# Designing a minibinder against RNA pyrophosphohydrolase

A loop arginine in RNA pyrophosphohydrolase from Francisella philomiragia subsp. philomiragia offered a binder a charge to pair with, a long side chain to lie against and a backbone to hydrogen bond. A 94-residue minibinder covered it and the surrounding surface. All structures and binding outcomes here were computed, and none was measured.

Target sequence: MIDKSGYRANVAIVLLNRQDRVFWGQRKSRTSWQFPQGGVATGETPLQAMYRELYEEVGLRPHDVEVIASTRDWFKYDIPDSLVRSREPVCIGQKQKWFLLRLKTSESNINLEANDSPEFDNWRWVSYWYPINHVVYFKQDVYRRALTYFKEYIN

Starting binder: DDDVEDENDSEEVKEFRRLMRGVFFYLSGQRPVRGNVSVSLRDLQSYMRRNFPGLPEYNQFIDDVMDFYEDIYEDDNLVTFAEILALYRYKLAQ

Co-folded model of the target and the binder:
Amino acid sequence: MIDKSGYRANVAIVLLNRQDRVFWGQRKSRTSWQFPQGGVATGETPLQAMYRELYEEVGLRPHDVEVIASTRDWFKYDIPDSLVRSREPVCIGQKQKWFLLRLKTSESNINLEANDSPEFDNWRWVSYWYPINHVVYFKQDVYRRALTYFKEYIN
Amino acid sequence: DDDVEDENDSEEVKEFRRLMRGVFFYLSGQRPVRGNVSVSLRDLQSYMRRNFPGLPEYNQFIDDVMDFYEDIYEDDNLVTFAEILALYRYKLAQ
């Protein structure tokens, strides 16, 4: 849902294993890899959206994870002016709430096929900083900001 | 009447535009292909993969465009000719 300022509300998840490596998922039918993420639905809080996306994309339930941290303010990123559509609905960027989670149960509980429409068709653990230079170019700055913010919460 | 040209376009952009104009004509059936002509991103991806598998950089770019629109817009994933050219210019400027 796009707010009055033109920003679409979104959540993103940094999921750690016990070795502080992060979940890295390959988008279905794409070569691109990313963190779990999704839009905040009407009437849904960011926390509710986070748990829904965690289940839909990774197959994990609330008891499988510990929430270590979340961002207080929205992280915004703007669509370059030249790429903003003039036709409705007008969206000028995203606003994102980020969550840092740790997996508390077996990684065998990860299930990319928790529903009939998987977001990911492959996954692996990668080093904490790896995603910054391997996510699609227009997400690299917001990934750097989020991972830098969360680093102080990881020993 | 060619509303998508930019005098500052590099030869790389001109080559991409030439190929994309033909693809948009085939997928849309509209002549001339103006900036507001739109196609389905899914149809574009499928056509490029089937007919131009030897252009991996263009196919990767189309995947990136799909990622961009899926993250930003939750509509039916249409793209106009003007929009895909603007995205390509933006990519090259990075």
């Amino acid at each position: 849902m796009i707010d009055k300022s033109g920003y679409r509300a979104n959540v993103a998840i940094v999921l750690l294993n016990r070795q502080d490596r992060v979940f890295w998922g390959q988008r279905k039918s794409r070569t691109s890899w990313q963190f779990p993420q999704g839009g905040v639905a009407t009437g849904e809080t960011p926390l509710q959206a986070m748990y829904r996306e965690l289940y839909e994309e990774v197959g994990l339930r609330p008891h499988d994870v510990e929430v270590i941290a979340s961002t207080r303010d929205w992280f915004k990123y703007d669509i370059p002016d030249s790429l903003v559509r003039s036709r409705e609905p007008v969206c000028i960027g995203q606003k994102q709430k980020w969550f840092l989670l740790r997996l508390k149960t077996s990684e065998s509980n990860i299930n990319l096929e928790a529903n009939d429409s998987p977001e990911f068709d492959n996954w692996r653990w990668v080093s904490y900083w790896y995603p910054i230079n391997h996510v699609v170019y227009f997400k690299q700055d917001v990934y750097r900001r989020a991972l830098t913010y969360f680093k102080e919460y990881i020993n | 009447d060619d509303d998508v040209e930019d005098e500052n376009d590099s030869e790389e952009v001109k080559e991409f535009r030439r190929l994309m104009r033909g693809v948009f004509f085939y997928l849309s059936g509209q002549r001339p292909v103006r900036g507001n002509v739109s196609v389905s991103l899914r149809d574009l991806q499928s056509y490029m993969r089937r007919n131009f598998p030897g252009l991996p950089e263009y196919n990767q770019f189309i995947d990136d465009v799909m990622d961009f629109y899926e993250d930003i817009y939750e509509d039916d994933n249409l793209v106009t000719f003007a929009e895909i050219l603007a995205l390509y210019r933006y990519k090259l400027a990075q």

That arginine was target R85. Each variant made two substitutions in the incumbent, the best binder so far, and these were carried forward only if it ranked higher.

## Helix 3 and the basic patch

Substituting R to K at position 49 and D to K at position 71 was predicted to be strongly deleterious. No reliable binding pose emerged. Binder D71 had paired with target R27 and K139, so charge repulsion was a likelier cause than the conservative change at 49.

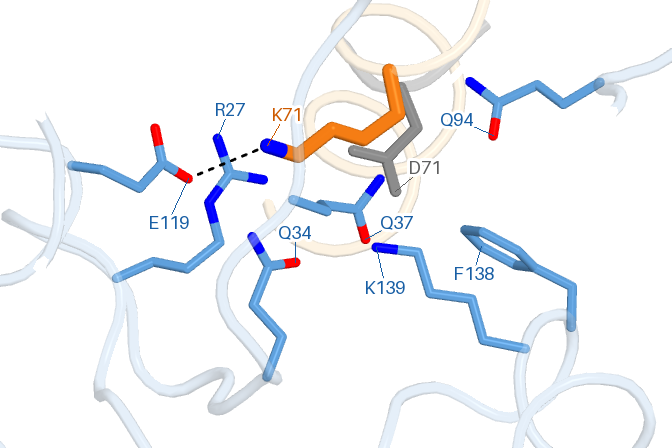
D to K at position 71, old side chain gray and new orange, with target residues including R27, Q37 and K139 in blue. Dashes in these pictures mark polar contacts in a single prediction; the discussion ignores those that don't recur across predictions.

The next variant, E to K at position 70 with Y to F at position 73, ranked about level. Binder K70 traded salt bridges to target R27 and R30 for one to E119, perhaps offsetting its closeness to R27. F73 lost the hydrogen bond to the target's R85 backbone but still rested against that residue.

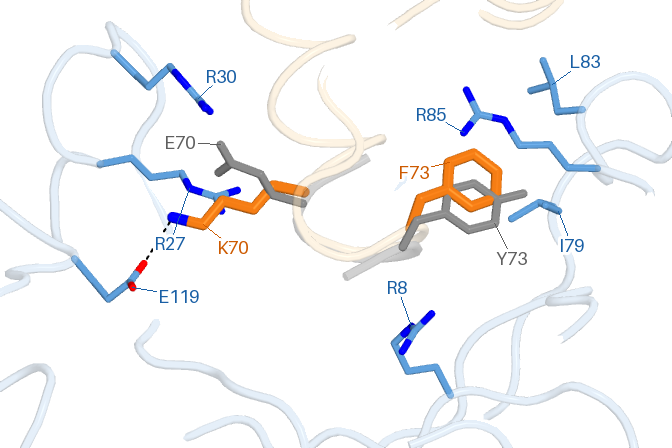
Y to F at position 73 and E to K at position 70, with target R27, R85 and E119.

Combining E to L at position 70 with Y to H at position 90 gave a large predicted loss. Leucine surrendered both salt bridges, while histidine hydrogen bonded to target Y137 but lost contact with target L83. Either could have been responsible.

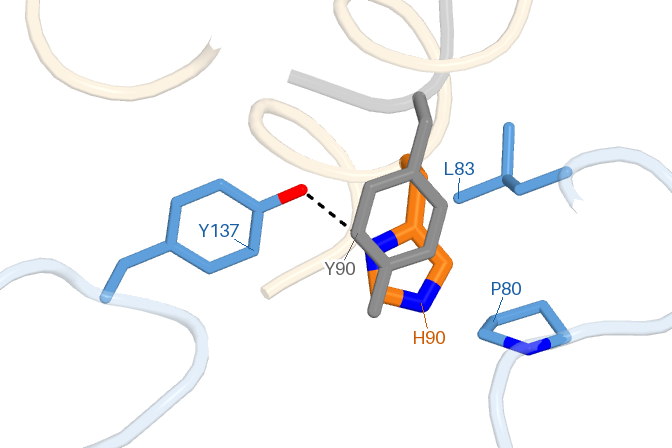
Y to H at position 90, with target P80, L83 and Y137.

E to R at position 70 and D to L at position 75 were together predicted to be neutral. Like lysine, the arginine reached target E119. The leucine gave up a salt bridge to target R85, which appeared dispensable.

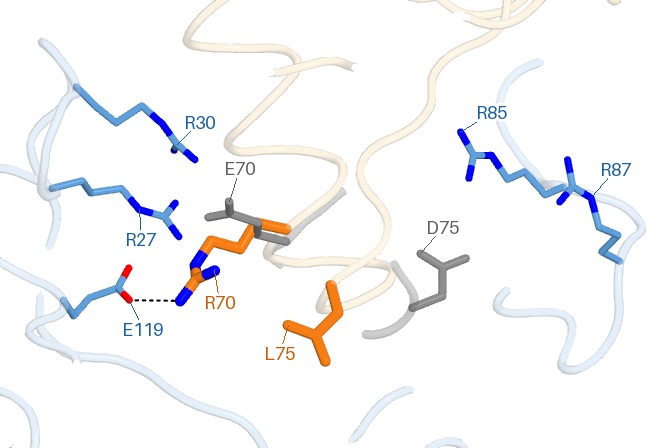
E to R at position 70 and D to L at position 75, with target R27, R85 and E119.

The ranking hardly moved with E to Y at position 70 and E to Q at position 74. Salt bridges from these positions to target R27, R30 and R8 vanished, although Q74 stayed against R8. Neither acid seemed essential.

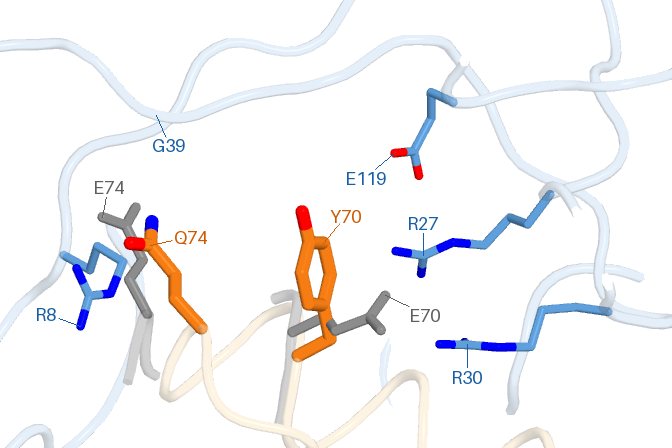
E to Q at position 74 and E to Y at position 70, with target R8, R27 and E119.

With D to Y at both positions 63 and 67, the binder came out far behind in the prediction and could not be placed with confidence. D63 had rested on target R30, while D67 had engaged R27, R30 and S32. Bulky, uncharged rings probably suited this polar patch poorly.

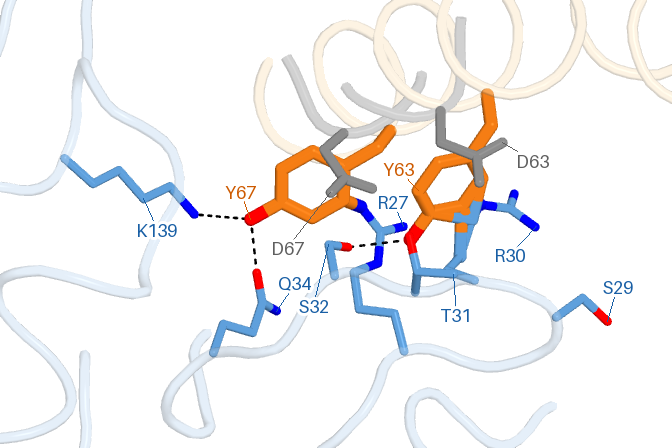
D to Y at positions 63 and 67, with target R27, R30 and S32.

D to E at position 71, alongside A to E at position 86, was expected to leave affinity much the same. E71 lost the salt bridge to target R27 but kept that to K139, suggesting that a longer acid could serve. E86 added a hydrogen bond to target S82. The starting design remained the incumbent.

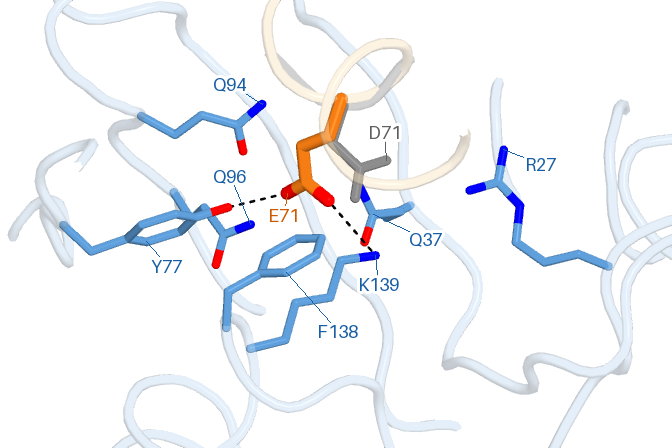
D to E at position 71, with target R27, Y77 and K139.

## The flanking loop and helices

Y to F at position 69 with E to Q at position 74 ranked higher and became the incumbent. F69 still lay against target R85, and Q74 against R8, now without a salt bridge. Elsewhere, binder Q45 and D63 gained hydrogen bonds to target S29 and T31. Q74 had appeared in a neutral variant, hinting at F69, although that ring's unchanged contact offered no explanation.

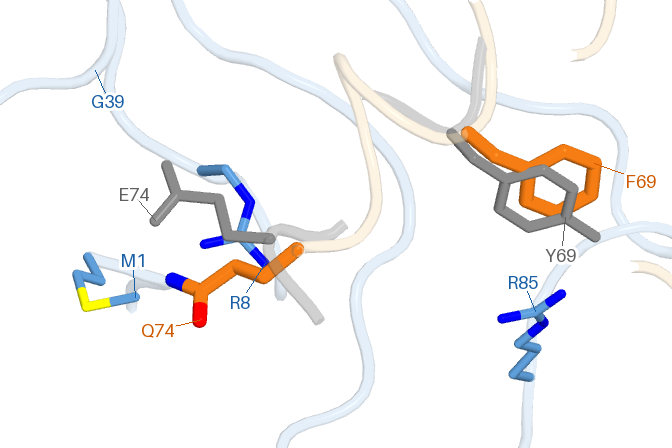
E to Q at position 74 and Y to F at position 69, with target R8 and R85.

Q to V at position 60 and Y to W at position 90 produced a predicted gain, and both were kept. Where Y90 had touched target P80 and Y137, the larger indole also reached I79, L83 and F138. V60 lost a hydrogen bond to target T31, so fuller coverage of the hydrophobic patch was the more plausible cause.

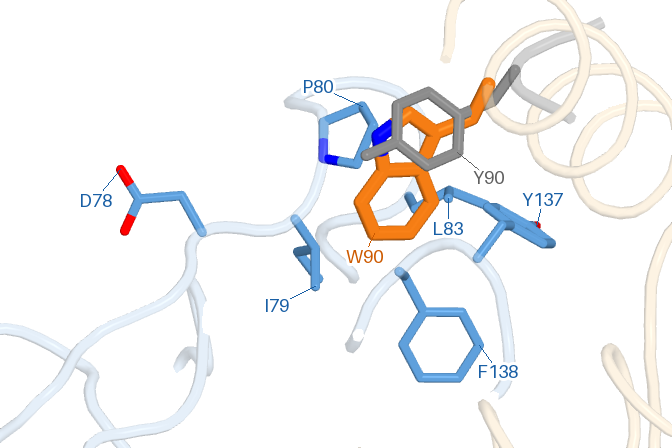
Y to W at position 90, with target I79, P80, L83, Y137 and F138.

Q to Y at position 74 with D to G at position 76 ranked alongside the new incumbent. Y74 leaned on target R8 without glutamine's hydrogen bond, and glycine removed salt bridges to target R85 and R87. These polar loop contacts apparently contributed little.

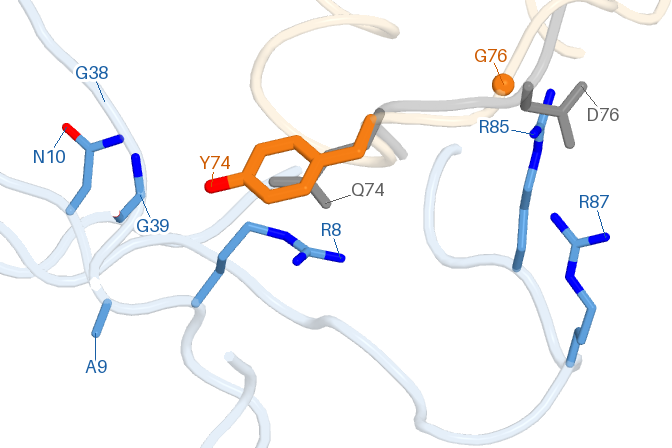
Q to Y at position 74 and D to G at position 76, with target R8, R85 and R87.

The prediction was neutral for R to S at position 49 with M to Q at position 66. Binder positions 49 and 45 both lost hydrogen bonds to the target's S29 backbone, while Q66 gained one to R30, possibly in compensation.

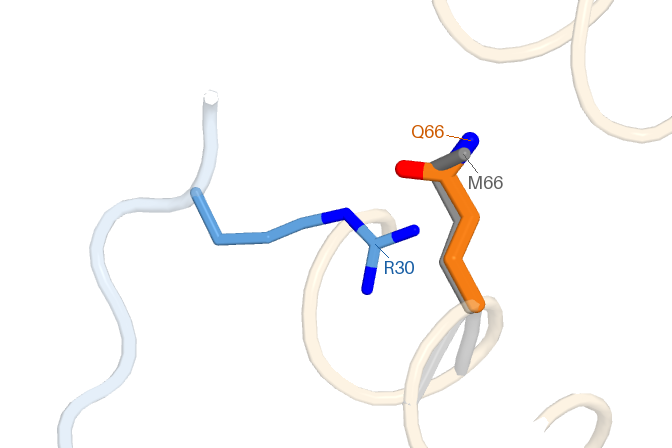
M to Q at position 66, with target R30.

D to Q at position 71 and K to F at position 91 were expected to reduce affinity sharply. F91 touched target Y137 as lysine had, but Q71 replaced salt bridges to target R27 and K139 with hydrogen bonds to Q37 and K139. Read alongside the lysine and glutamate variants, this suggested that position 71 needed a negative charge.

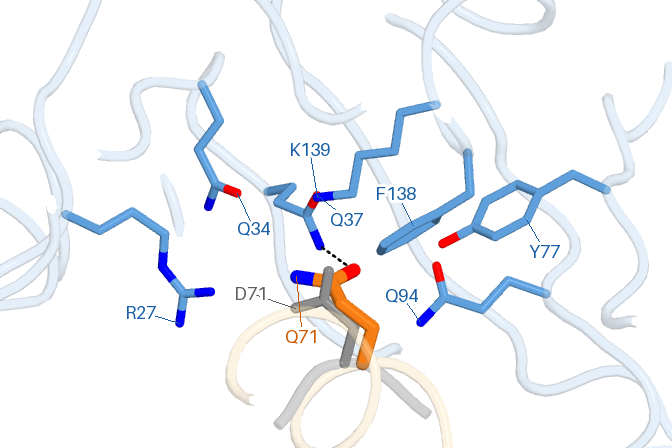
D to Q at position 71, with target R27, Q37 and K139.

E to K at position 70 with L to F at position 78 brought neither predicted gain nor loss. K70 again found target E119, while F78 lost a backbone hydrogen bond to target R85 at no evident net cost.

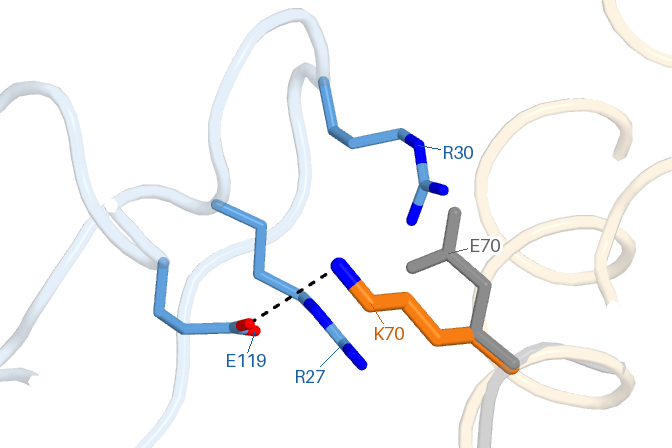
E to K at position 70, with target R27, R30 and E119.

The pairing of E to D at position 70 and Q to P at position 74 was predicted to be beneficial and became the incumbent. The shorter acid kept both salt bridges and settled against target R27, while binder D71 exchanged its R27 bridge for a hydrogen bond to target Y77. Proline stayed against target R8 and may have stiffened the loop. Their contributions could not be separated.

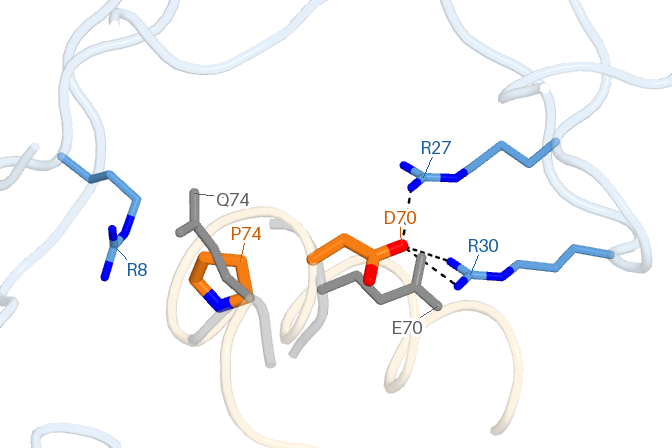
E to D at position 70 and Q to P at position 74, with target R8, R27 and R30.

## Around target L83 and R85

E to Y at position 83 with K to R at position 91 ranked lower. R91 preserved the contact with target Y137. Binder Y83 hydrogen bonded to the backbone of target L83 but forfeited the salt bridge to R85, and binder L78 also lost its bond to R85. A looser hold on that arginine may have mattered.

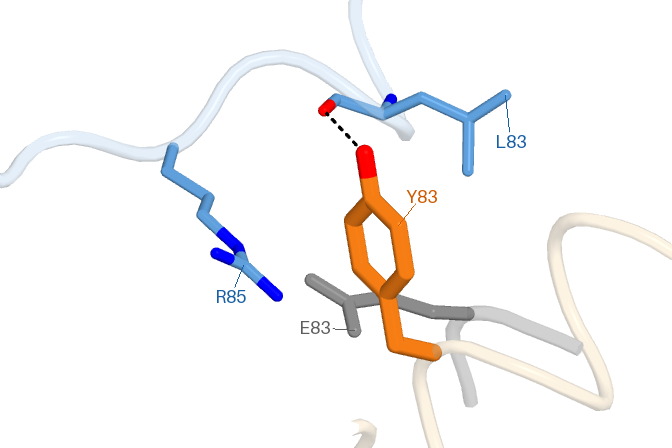
E to Y at binder position 83, with target L83 and R85.

D to V at position 67 and Y to G at position 73 gave a predicted loss. Valine touched target R27 but could not reproduce the acid's bonds to R27, R30 and S32. Glycine removed the ring lying against target R85, along with its hydrogen bonds. Both were plausible costs.

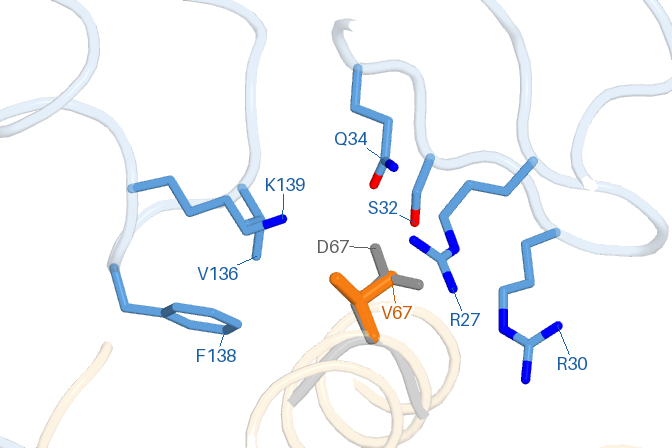
D to V at position 67, with target R27, R30 and S32.

A variant carrying D to E at position 70 and Y to D at position 73 came out behind in the prediction. E70 kept its salt bridges but no longer nestled against target R27. D73 paired with target R85 and R87, yet those charges may have been a poor replacement for aromatic packing.

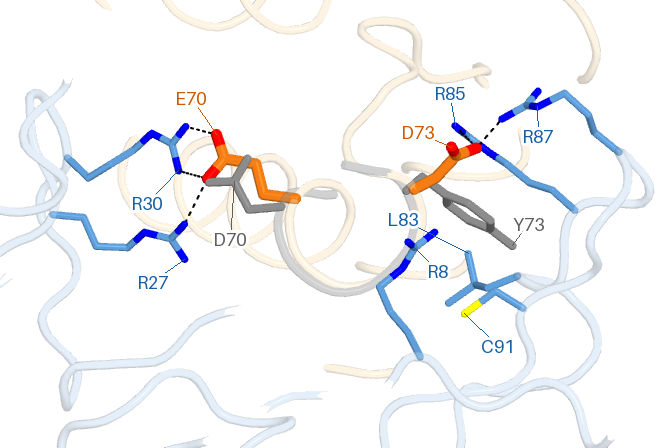
Y to D at position 73 and D to E at position 70, with target R27, R30, R85 and R87.

Q to T at position 45 with F to W at position 68 was predicted to be deleterious. T45 lost the hydrogen bond to target S29, a loss tolerated earlier. W68 still met target I79, L83 and F138, but binder W90 lost contact with I79, suggesting that the two indoles crowded each other.

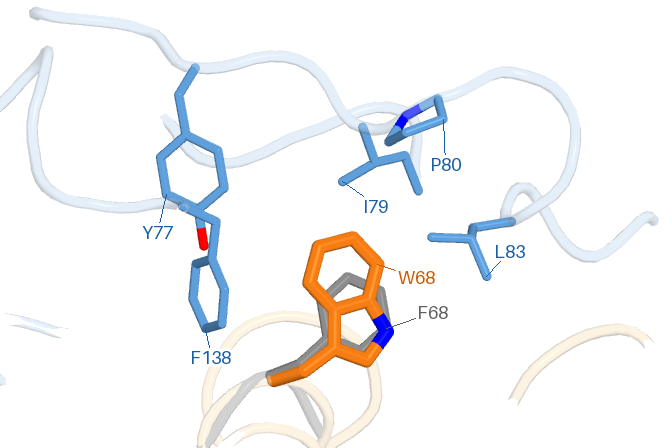
F to W at position 68, with target I79, L83 and F138.

## The interface as a whole

The best design carried V60, F69, D70, P74 and W90. It ranked far above the start, and its interface was predicted with confidence.

Final binder: DDDVEDENDSEEVKEFRRLMRGVFFYLSGQRPVRGNVSVSLRDLQSYMRRNFPGLPEYNVFIDDVMDFFDDIYPDDNLVTFAEILALYRWKLAQ

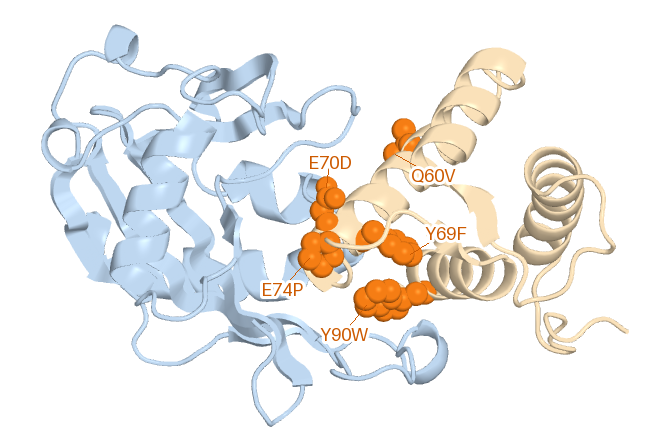
The final complex, target pale blue and binder pale orange, with side chains that differ from the start as orange spheres.

The predictions favored a binder with acids at 67 and 71, facing target R27, R30 and K139. Position 70 tolerated even charge reversal, although aspartate there, together with proline at 74, ranked best. The target's hydrophobic patch around I79, L83 and F138 was best served by phenylalanine at 68 and tryptophan at 90. Around target R85, the favored binder placed aromatic rings at 69 and 73 and an acid at 83.

The changes to avoid, each inferred from paired substitutions, were removing the charge at 67, 71 or 83, losing the ring at 73, shrinking the ring at 90 and enlarging the one at 68.